# Design review of a minibinder against calsequestrin

This site on calsequestrin from Passeriformes mixes oily and polar chemistry. Aromatic and aliphatic side chains spread across strands and helices, with charged residues alongside. A binder has to cover the nonpolar surface without burying charges or hydrogen-bonding groups that lack a partner. All structures and binding outcomes described here are computed, not measured.

The target sequence, which may be one domain of the protein: PDGIHIVAFAEGDDPDGFEFLETLKEVARDKRGDPKFSILWIDPDDFPLLVPSWEDTFDIDLSRPQLGVVNGTDPAGSVWMDMEDEEDLPGPEEVLEWLEEVLEGEFGDDEDEDG

The starting minibinder, 86 residues long: SSSDFGNFGIFANAGSRLLEAAANGDKDALEEIAKRFTEEQVEIIYEYALARAKVLFEDDEEFEEFEKALKKAVDEIKEMIRELNR

Predicted complex (target, then binder):
């Protein structure tokens, strides 16, 4: 809400991308009504100018599925899920656990107070 | 440009507001968007609203129905922008 965004990247025309999108729908269904778990799904093929900028900013590879909690006002405070294993996409439970941990404990107030 | 990171938060937040306004029929919210953004920027905002909507609906029929409502909201915003610029 205040510059924190859950962002997922996956190519819709790719079988892994489709599988990941289905996982994200299940996560969104489980957290229905909770705005801090609202997810932006971005297909990198639809945003070609975004890809080099975000890959450089976050040191990530957008040719593969990615999931992050992005701080829009402080990119260095953003956290990305480790998905280095090519064949292991996270399931809905793994995504939920990761998001809950990032949003509740390690992301929030480890710097200054708001204001 | 429309795709750099510096504008992401602004357009993503406006996309969330557009999605909510379309879901609730909130004409005042559409006017607020029309006052803040150009038609070109509204197209970008629409894409971020779709990005959130795609994840929210389990089946294609529900998504397609909402997509129509969202497109109508975008068309209304564009018409409001044109009237403001007269």
């Amino acid at each position: 809400p205040d510059g924190i965004h859950i962002v997922a990247f996956a190519e819709g025309d790719d079988p892994d991308g489709f599988e990941f999108l289905e996982t994200l729908k299940e996560v969104a269904r489980d957290k229905r009504g909770d705005p801090k778990f609202s997810i932006l799904w971005i297909d990198p093929d639809d945003f070609p100018l975004l890809v080099p900028s975000w890959e450089d900013t976050f040191d990530i590879d957008l040719s593969r599925p990615q999931l992050g909690v992005v701080n829009g006002t402080d990119p260095a405070g953003s956290v990305w899920m480790d998905m280095e294993d090519e064949e292991d996409l996270p399931g809905p439970e793994e995504v939920l656990e990761w998001l809950e941990e990032v949003l509740e404990g390690e992301f929030g107030d480890d710097e200054d107070e708001d204001g | 440009s429309s795709s750099d990171f510096g504008n992401f938060g602004i357009f993503a937040n406006a996309g969330s507001r557009l999605l909510e306004a379309a879901a609730n029929g909130d004409k005042d919210a559409l006017e607020e968007i029309a006052k803040r953004f150009t038609e070109e920027q509204v197209e970008i905002i629409y894409e971020y609203a779709l990005a959130r909507a795609k994840v929210l609906f389990e089946d294609d029929e529900e998504f397609e129905e909402f997509e129509k409502a969202l497109k109508k909201a975008v068309d209304e915003i564009k018409e409001m922008i044109r009237e403001l610029n007269r």

On binder helix 1, F5 and F8 lie against the target surface around W54. On helix 3, binder E47 and Y48 meet target F47, A51 forms a backbone-to-backbone hydrogen bond with target W41, and R52 hydrogen-bonds to target H5 and S38. Binder K54 and V55 also touch target W41, and E58 in the following loop forms a salt bridge with target R29. Each mutant is built on the best design so far, the current lead, and compared with it.

## The aromatic patch and the strand edge

The mutant carrying S3W, F5A and E47Q is predicted to bind far better than the start. Binder S3 has no stable partner, whereas tryptophan reaches from that loop to target F47, L49 and L50 and gains a backbone hydrogen bond with target W54. Binder A5 still touches target W54, F58 and P75, and Q47 stays against target F47 without a charge. Elsewhere, binder N13 gains a hydrogen bond to target H5. Added nonpolar burial plausibly helps, though the credit cannot be divided. All three substitutions are carried forward.

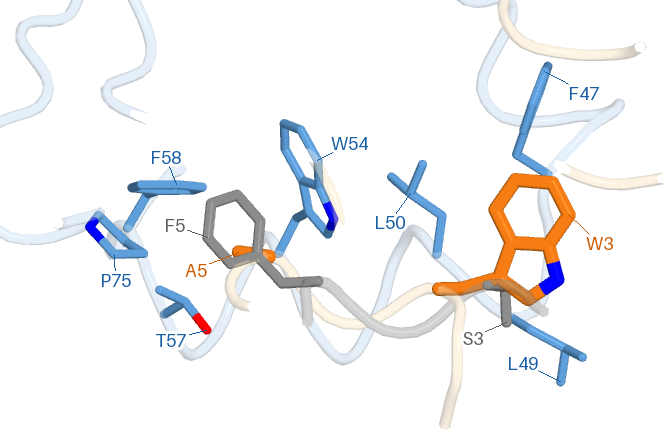
F5A and S3W near target F47, L49, L50 and W54, with old side chains gray, new ones orange and target residues blue. In every panel, a dashed line is a polar contact in that particular model; the discussion ignores those that don't recur across predictions.

Together, G6A, A51F and K54Q fall far short of the current lead in silico, and the binder cannot be placed reliably. In the lead, G6 only grazes the target, K54 rests on target L21 and W41, and A51 sits against target L40. A phenyl ring at position 51 may hold the two backbones too far apart to hydrogen-bond.

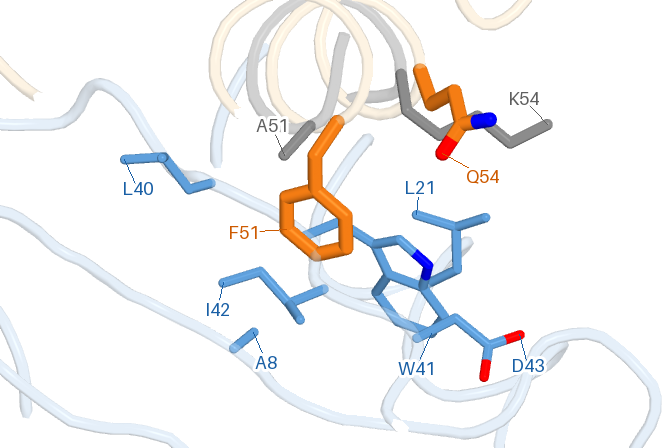
A51F and K54Q, overlaid on the lead's pose, near target L21, L40 and W41.

F57Y leaves predicted binding about the same. Either ring in this binder loop only brushes target K25, so the added hydroxyl apparently finds little to do. The lead keeps F57.

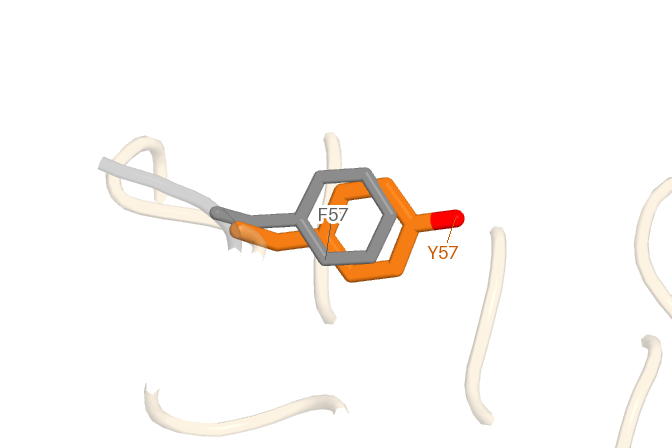
F57Y, with no target residue near enough to be drawn.

The combination of G9Q, N13L and V55D is predicted to bind far worse, with no dependable bound structure. On binder helix 1, glutamine adds bulk near target H5 and G72, and leucine cannot supply N13's hydrogen bond. V55D puts a carboxylate where valine touches target L24, I39 and W41, probably a costly place to strip water from a charge.

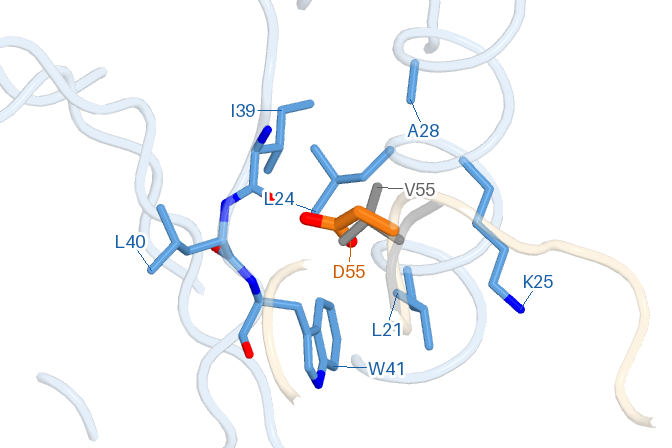
V55D, overlaid on the lead's pose, near target L24, I39 and W41.

Q47N, A51V and K54P also underperform badly in silico, leaving the binding mode unresolved. All three alter binder helix 3. Asparagine shortens the reach toward target F47, valine adds a branch beside the backbone bond to target W41, and proline removes an amide hydrogen that a helix normally uses. Any of these could be responsible.

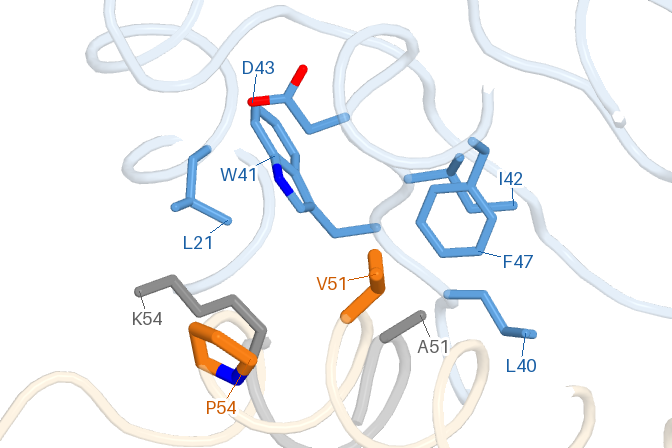
A51V and K54P, overlaid on the lead's pose, near target L21, L40 and W41.

With A12N, A51S and F57I, the binder is predicted to bind much worse and has no convincing placement. Binder A12 touches target H5 and A51 touches target L40, so small nonpolar contacts turn polar, while the peripheral F57 loses its ring. Small size alone may not suffice at position 51, although this mutant does not isolate the serine.

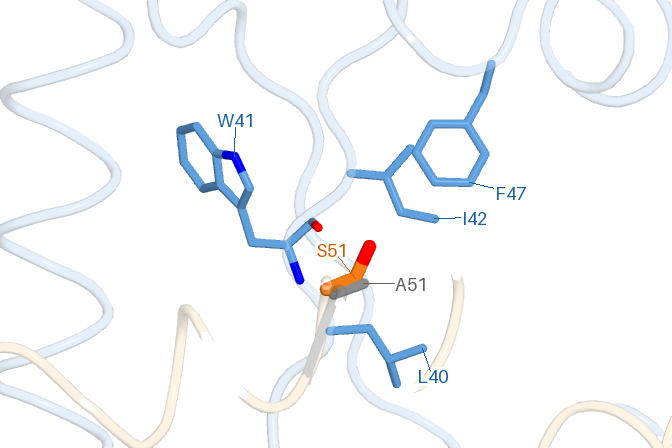
A51S, overlaid on the lead's pose, near target L40, W41 and I42.

R52L alone is predicted to bind far worse, and no reliable complex emerges. The binder's arginine both lies along target L40 and hydrogen-bonds to target S38. Leucine offers hydrocarbon but is shorter and has no side-chain donor, which suggests that this position needs reach and a polar tip.

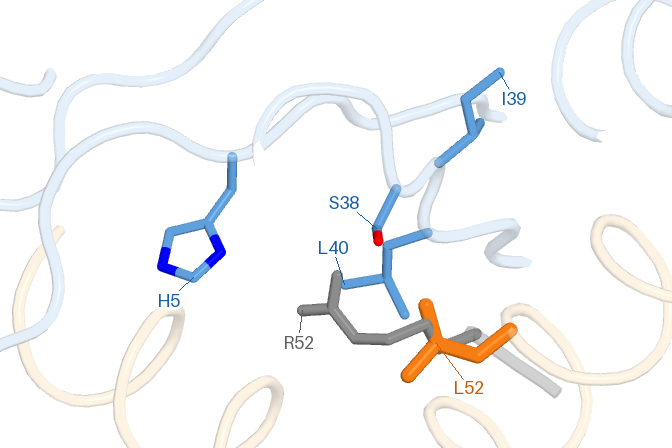
R52L near target H5, S38, I39 and L40.

## The charged helix and the strand face

L56Y outperforms the current lead in silico and is carried forward. At the end of binder helix 3, leucine has no lasting contact, while tyrosine reaches target A28 and R32. A ring with a polar tip plausibly suits this partly charged border. The neighbors adjust too: binder R52 regains its starting hydrogen bond to target H5, and V55 trades target L24, I39 and W41 for A28.

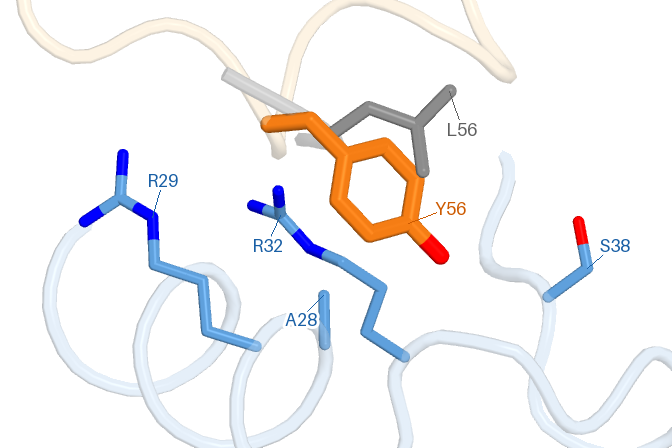
L56Y near target A28, R29 and R32.

The mutant with A12I, R36Q and R86N is predicted to bind far worse than this new lead. Binder positions 36 and 86 have no persistent target contact before or after. I12 keeps target H5 and adds L40, but binder W3 loses its hold on target F47 and L49 and its hydrogen bond to W54. The extra bulk may shift helix 1, gaining local contact at the tryptophan's expense.

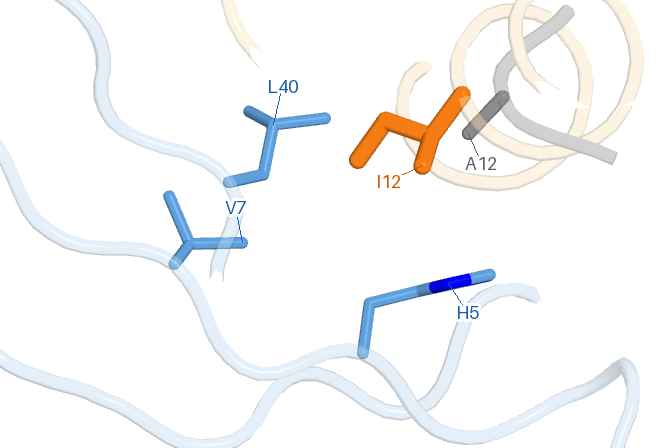
A12I near target H5, V7 and L40.

G9Q, Y48F and V55D underperform heavily in silico, with no trustworthy pose. Y48F removes the hydroxyl from a binder ring lying on target L40 and L50, and V55D replaces a valine now against target K25 and A28. Because G9Q and V55D also appear together in an earlier unfavorable mutant, this says little about the hydroxyl itself.

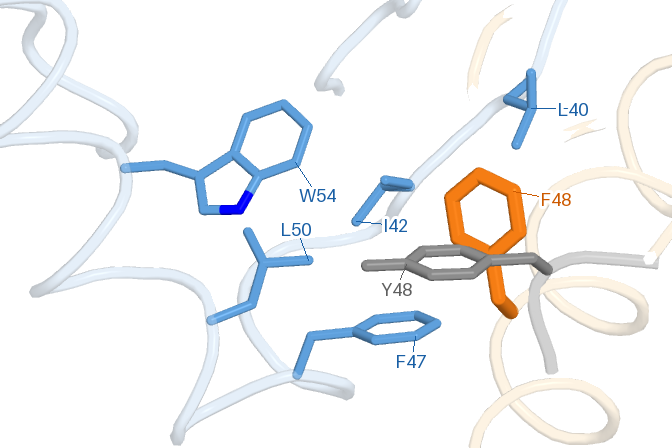
Y48F, overlaid on the lead's pose, near target L40, F47 and L50.

Predicted binding is also far worse for W3M, D4Q and F8V, whose bound arrangement is uncertain. In the lead, W3 covers target F47, L49 and L50, D4 hydrogen-bonds to target S53, and F8 sits among target H5, V7, L40, W54 and V70. Replacing both rings with smaller groups probably leaves much of this surface uncovered.

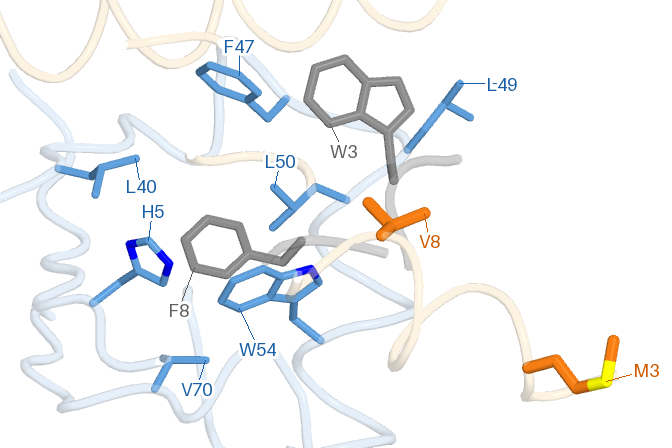
F8V and W3M, overlaid on the lead's pose, near target L40, L49, L50 and W54.

F8L, R52G and E58Y together are predicted to bind far worse, and the complex is poorly defined. Binder position 8 stays nonpolar, but glycine removes R52's hydrogen bonds to target H5 and S38, and tyrosine cannot replace E58's salt bridge to target R29. Given R52L, losing the arginine could be explanation enough.

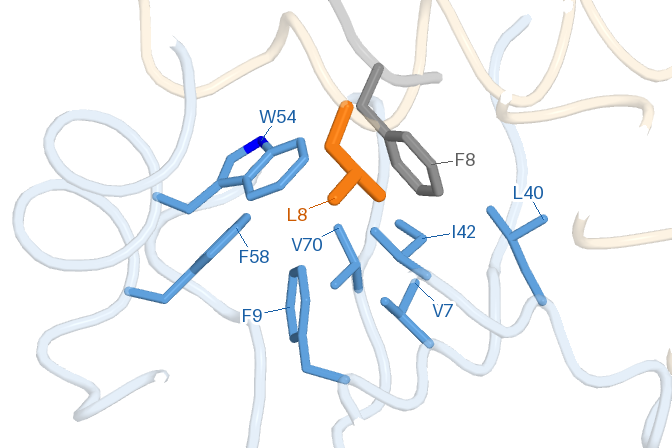
F8L near target V7, L40, W54 and V70.

## The nonpolar center and its borders

G6R, F8I and K54R are jointly predicted to bind better, and all enter the current lead. Binder R6 rests on target P75, which glycine only skims. I8 keeps target H5, L40 and W54 but gives up V7 and V70. R54 spans target L21 and W41, despite the like charge of target K25 nearby. Binder N13 and R52 lose their hydrogen bonds to target H5. The arginines' longer reach may outweigh these losses, but the contacts do not settle the cause.

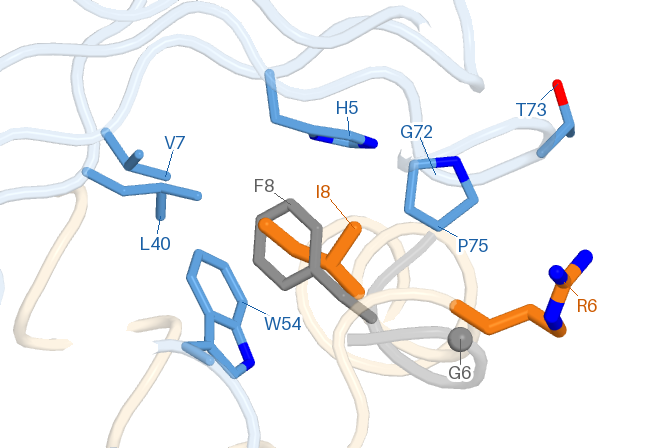
F8I and G6R near target H5, L40, W54 and P75.

Q47E, a return to the starting residue, underperforms sharply in silico and yields no reliable placement. Binder Q47 lies against target F47, and glutamate has nearly the same shape, so charge is the likely problem, perhaps through repulsion from nearby target D46. The starting design does accommodate E47 against that ring, so the size of the penalty may depend on the surrounding interface.

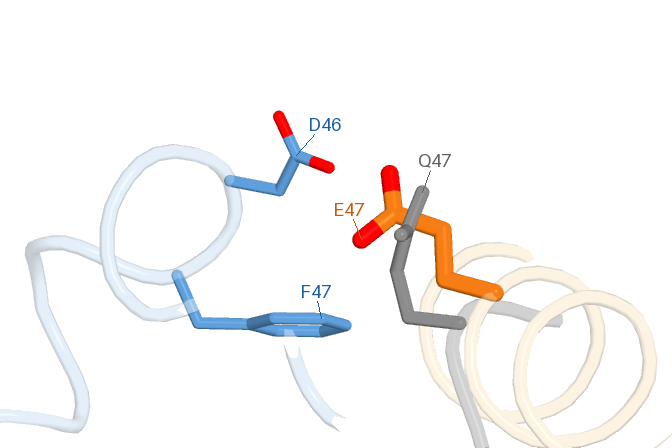
Q47E near target D46 and F47.

The R54L, V55I and E58Q mutant is predicted to bind far worse. Binder L54 keeps target W41 but loses L21, while I55 adds target I39. Q58 still touches target R29, but without the salt bridge. Backbone hydrogen bonds from binder positions 57 and 58 to target K25 disappear, as does the bond between binder D4 and target S53. The added nonpolar contact apparently cannot repay these losses.

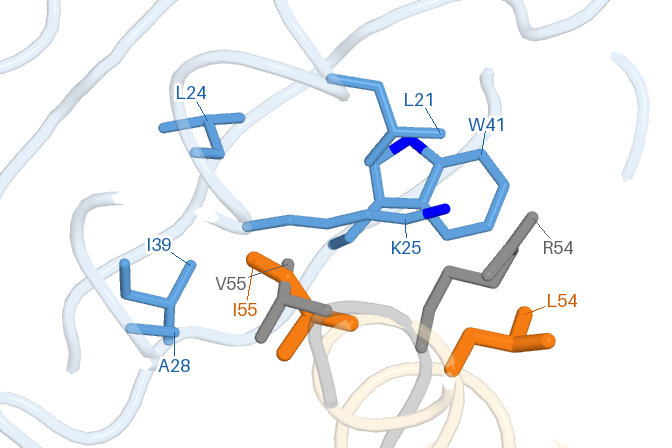
V55I and R54L near target L21, K25, I39 and W41.

I8S, A51L and R54K underperform by a wide margin in silico, with no clear docking arrangement. Lysine at binder position 54 is tolerated in earlier leads, so suspicion falls on the others. Serine withdraws nonpolar cover from target L40 and W54, and leucine may crowd the backbone pairing with target W41.

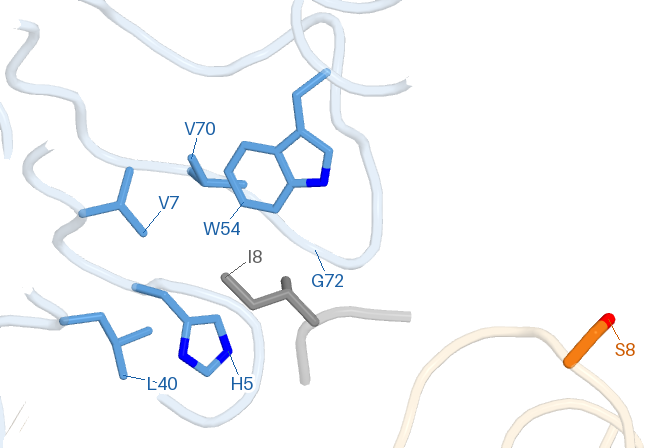
I8S, overlaid on the lead's pose, near target H5, L40 and W54.

I8V, G9T and Y48I are predicted to bind far worse, again without a dependable structure. Valine shrinks the binder's contact near target W54, threonine adds bulk where G9 skims target D2 and H5, and isoleucine replaces the ring on target L40. All three are beta-branched, which may also weaken the helices that carry them.

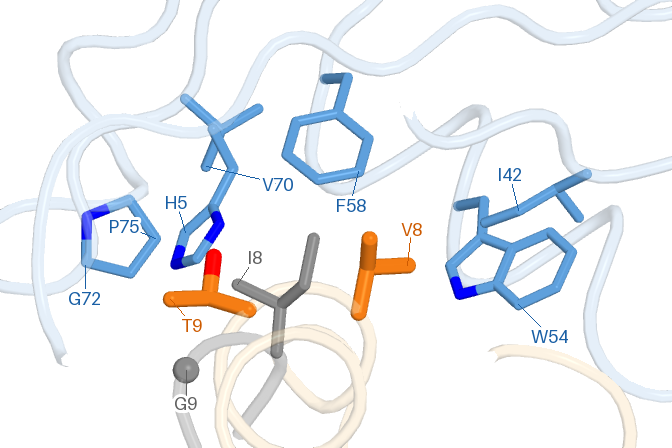
I8V and G9T near target H5, W54 and G72.

## What the site asks of a binder

The best design overall carries S3W, F5A, G6R, F8I, E47Q, K54R and L56Y. It is predicted to bind far better than the start, and its interface is modelled with confidence.

Its sequence: SSWDARNIGIFANAGSRLLEAAANGDKDALEEIAKRFTEEQVEIIYQYALARARVYFEDDEEFEEFEKALKKAVDEIKEMIRELNR

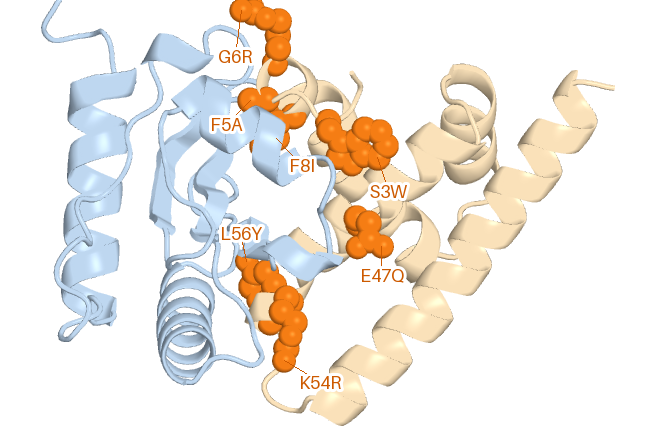
The whole final complex, with the target pale blue, the binder pale orange and side chains that differ from the start as orange spheres.

Around target L49, L50 and W54, the predictions favor tryptophan at binder position 3, alanine at 5 and a substantial nonpolar residue, isoleucine or phenylalanine, at 8. Along the target strand and neighboring F47, they favor neutral Q47, retained Y48, a compact A51 beside the backbone hydrogen bond, and R52 with its long stem and polar tip. Toward the target's charged helix, they favor nonpolar V55, aromatic Y56 and acidic E58 opposite target R29. Arginines at binder positions 6 and 54 fit the borders.

The preferences at binder positions 47, 52 and 56 rest on single substitutions, while the others are inferred from combinations. The predictions argue against negative charge at 47 or 55, added bulk at 9, 12 or 51, proline in helix 3, and giving up the polar interactions of R52 or E58 for more hydrocarbon.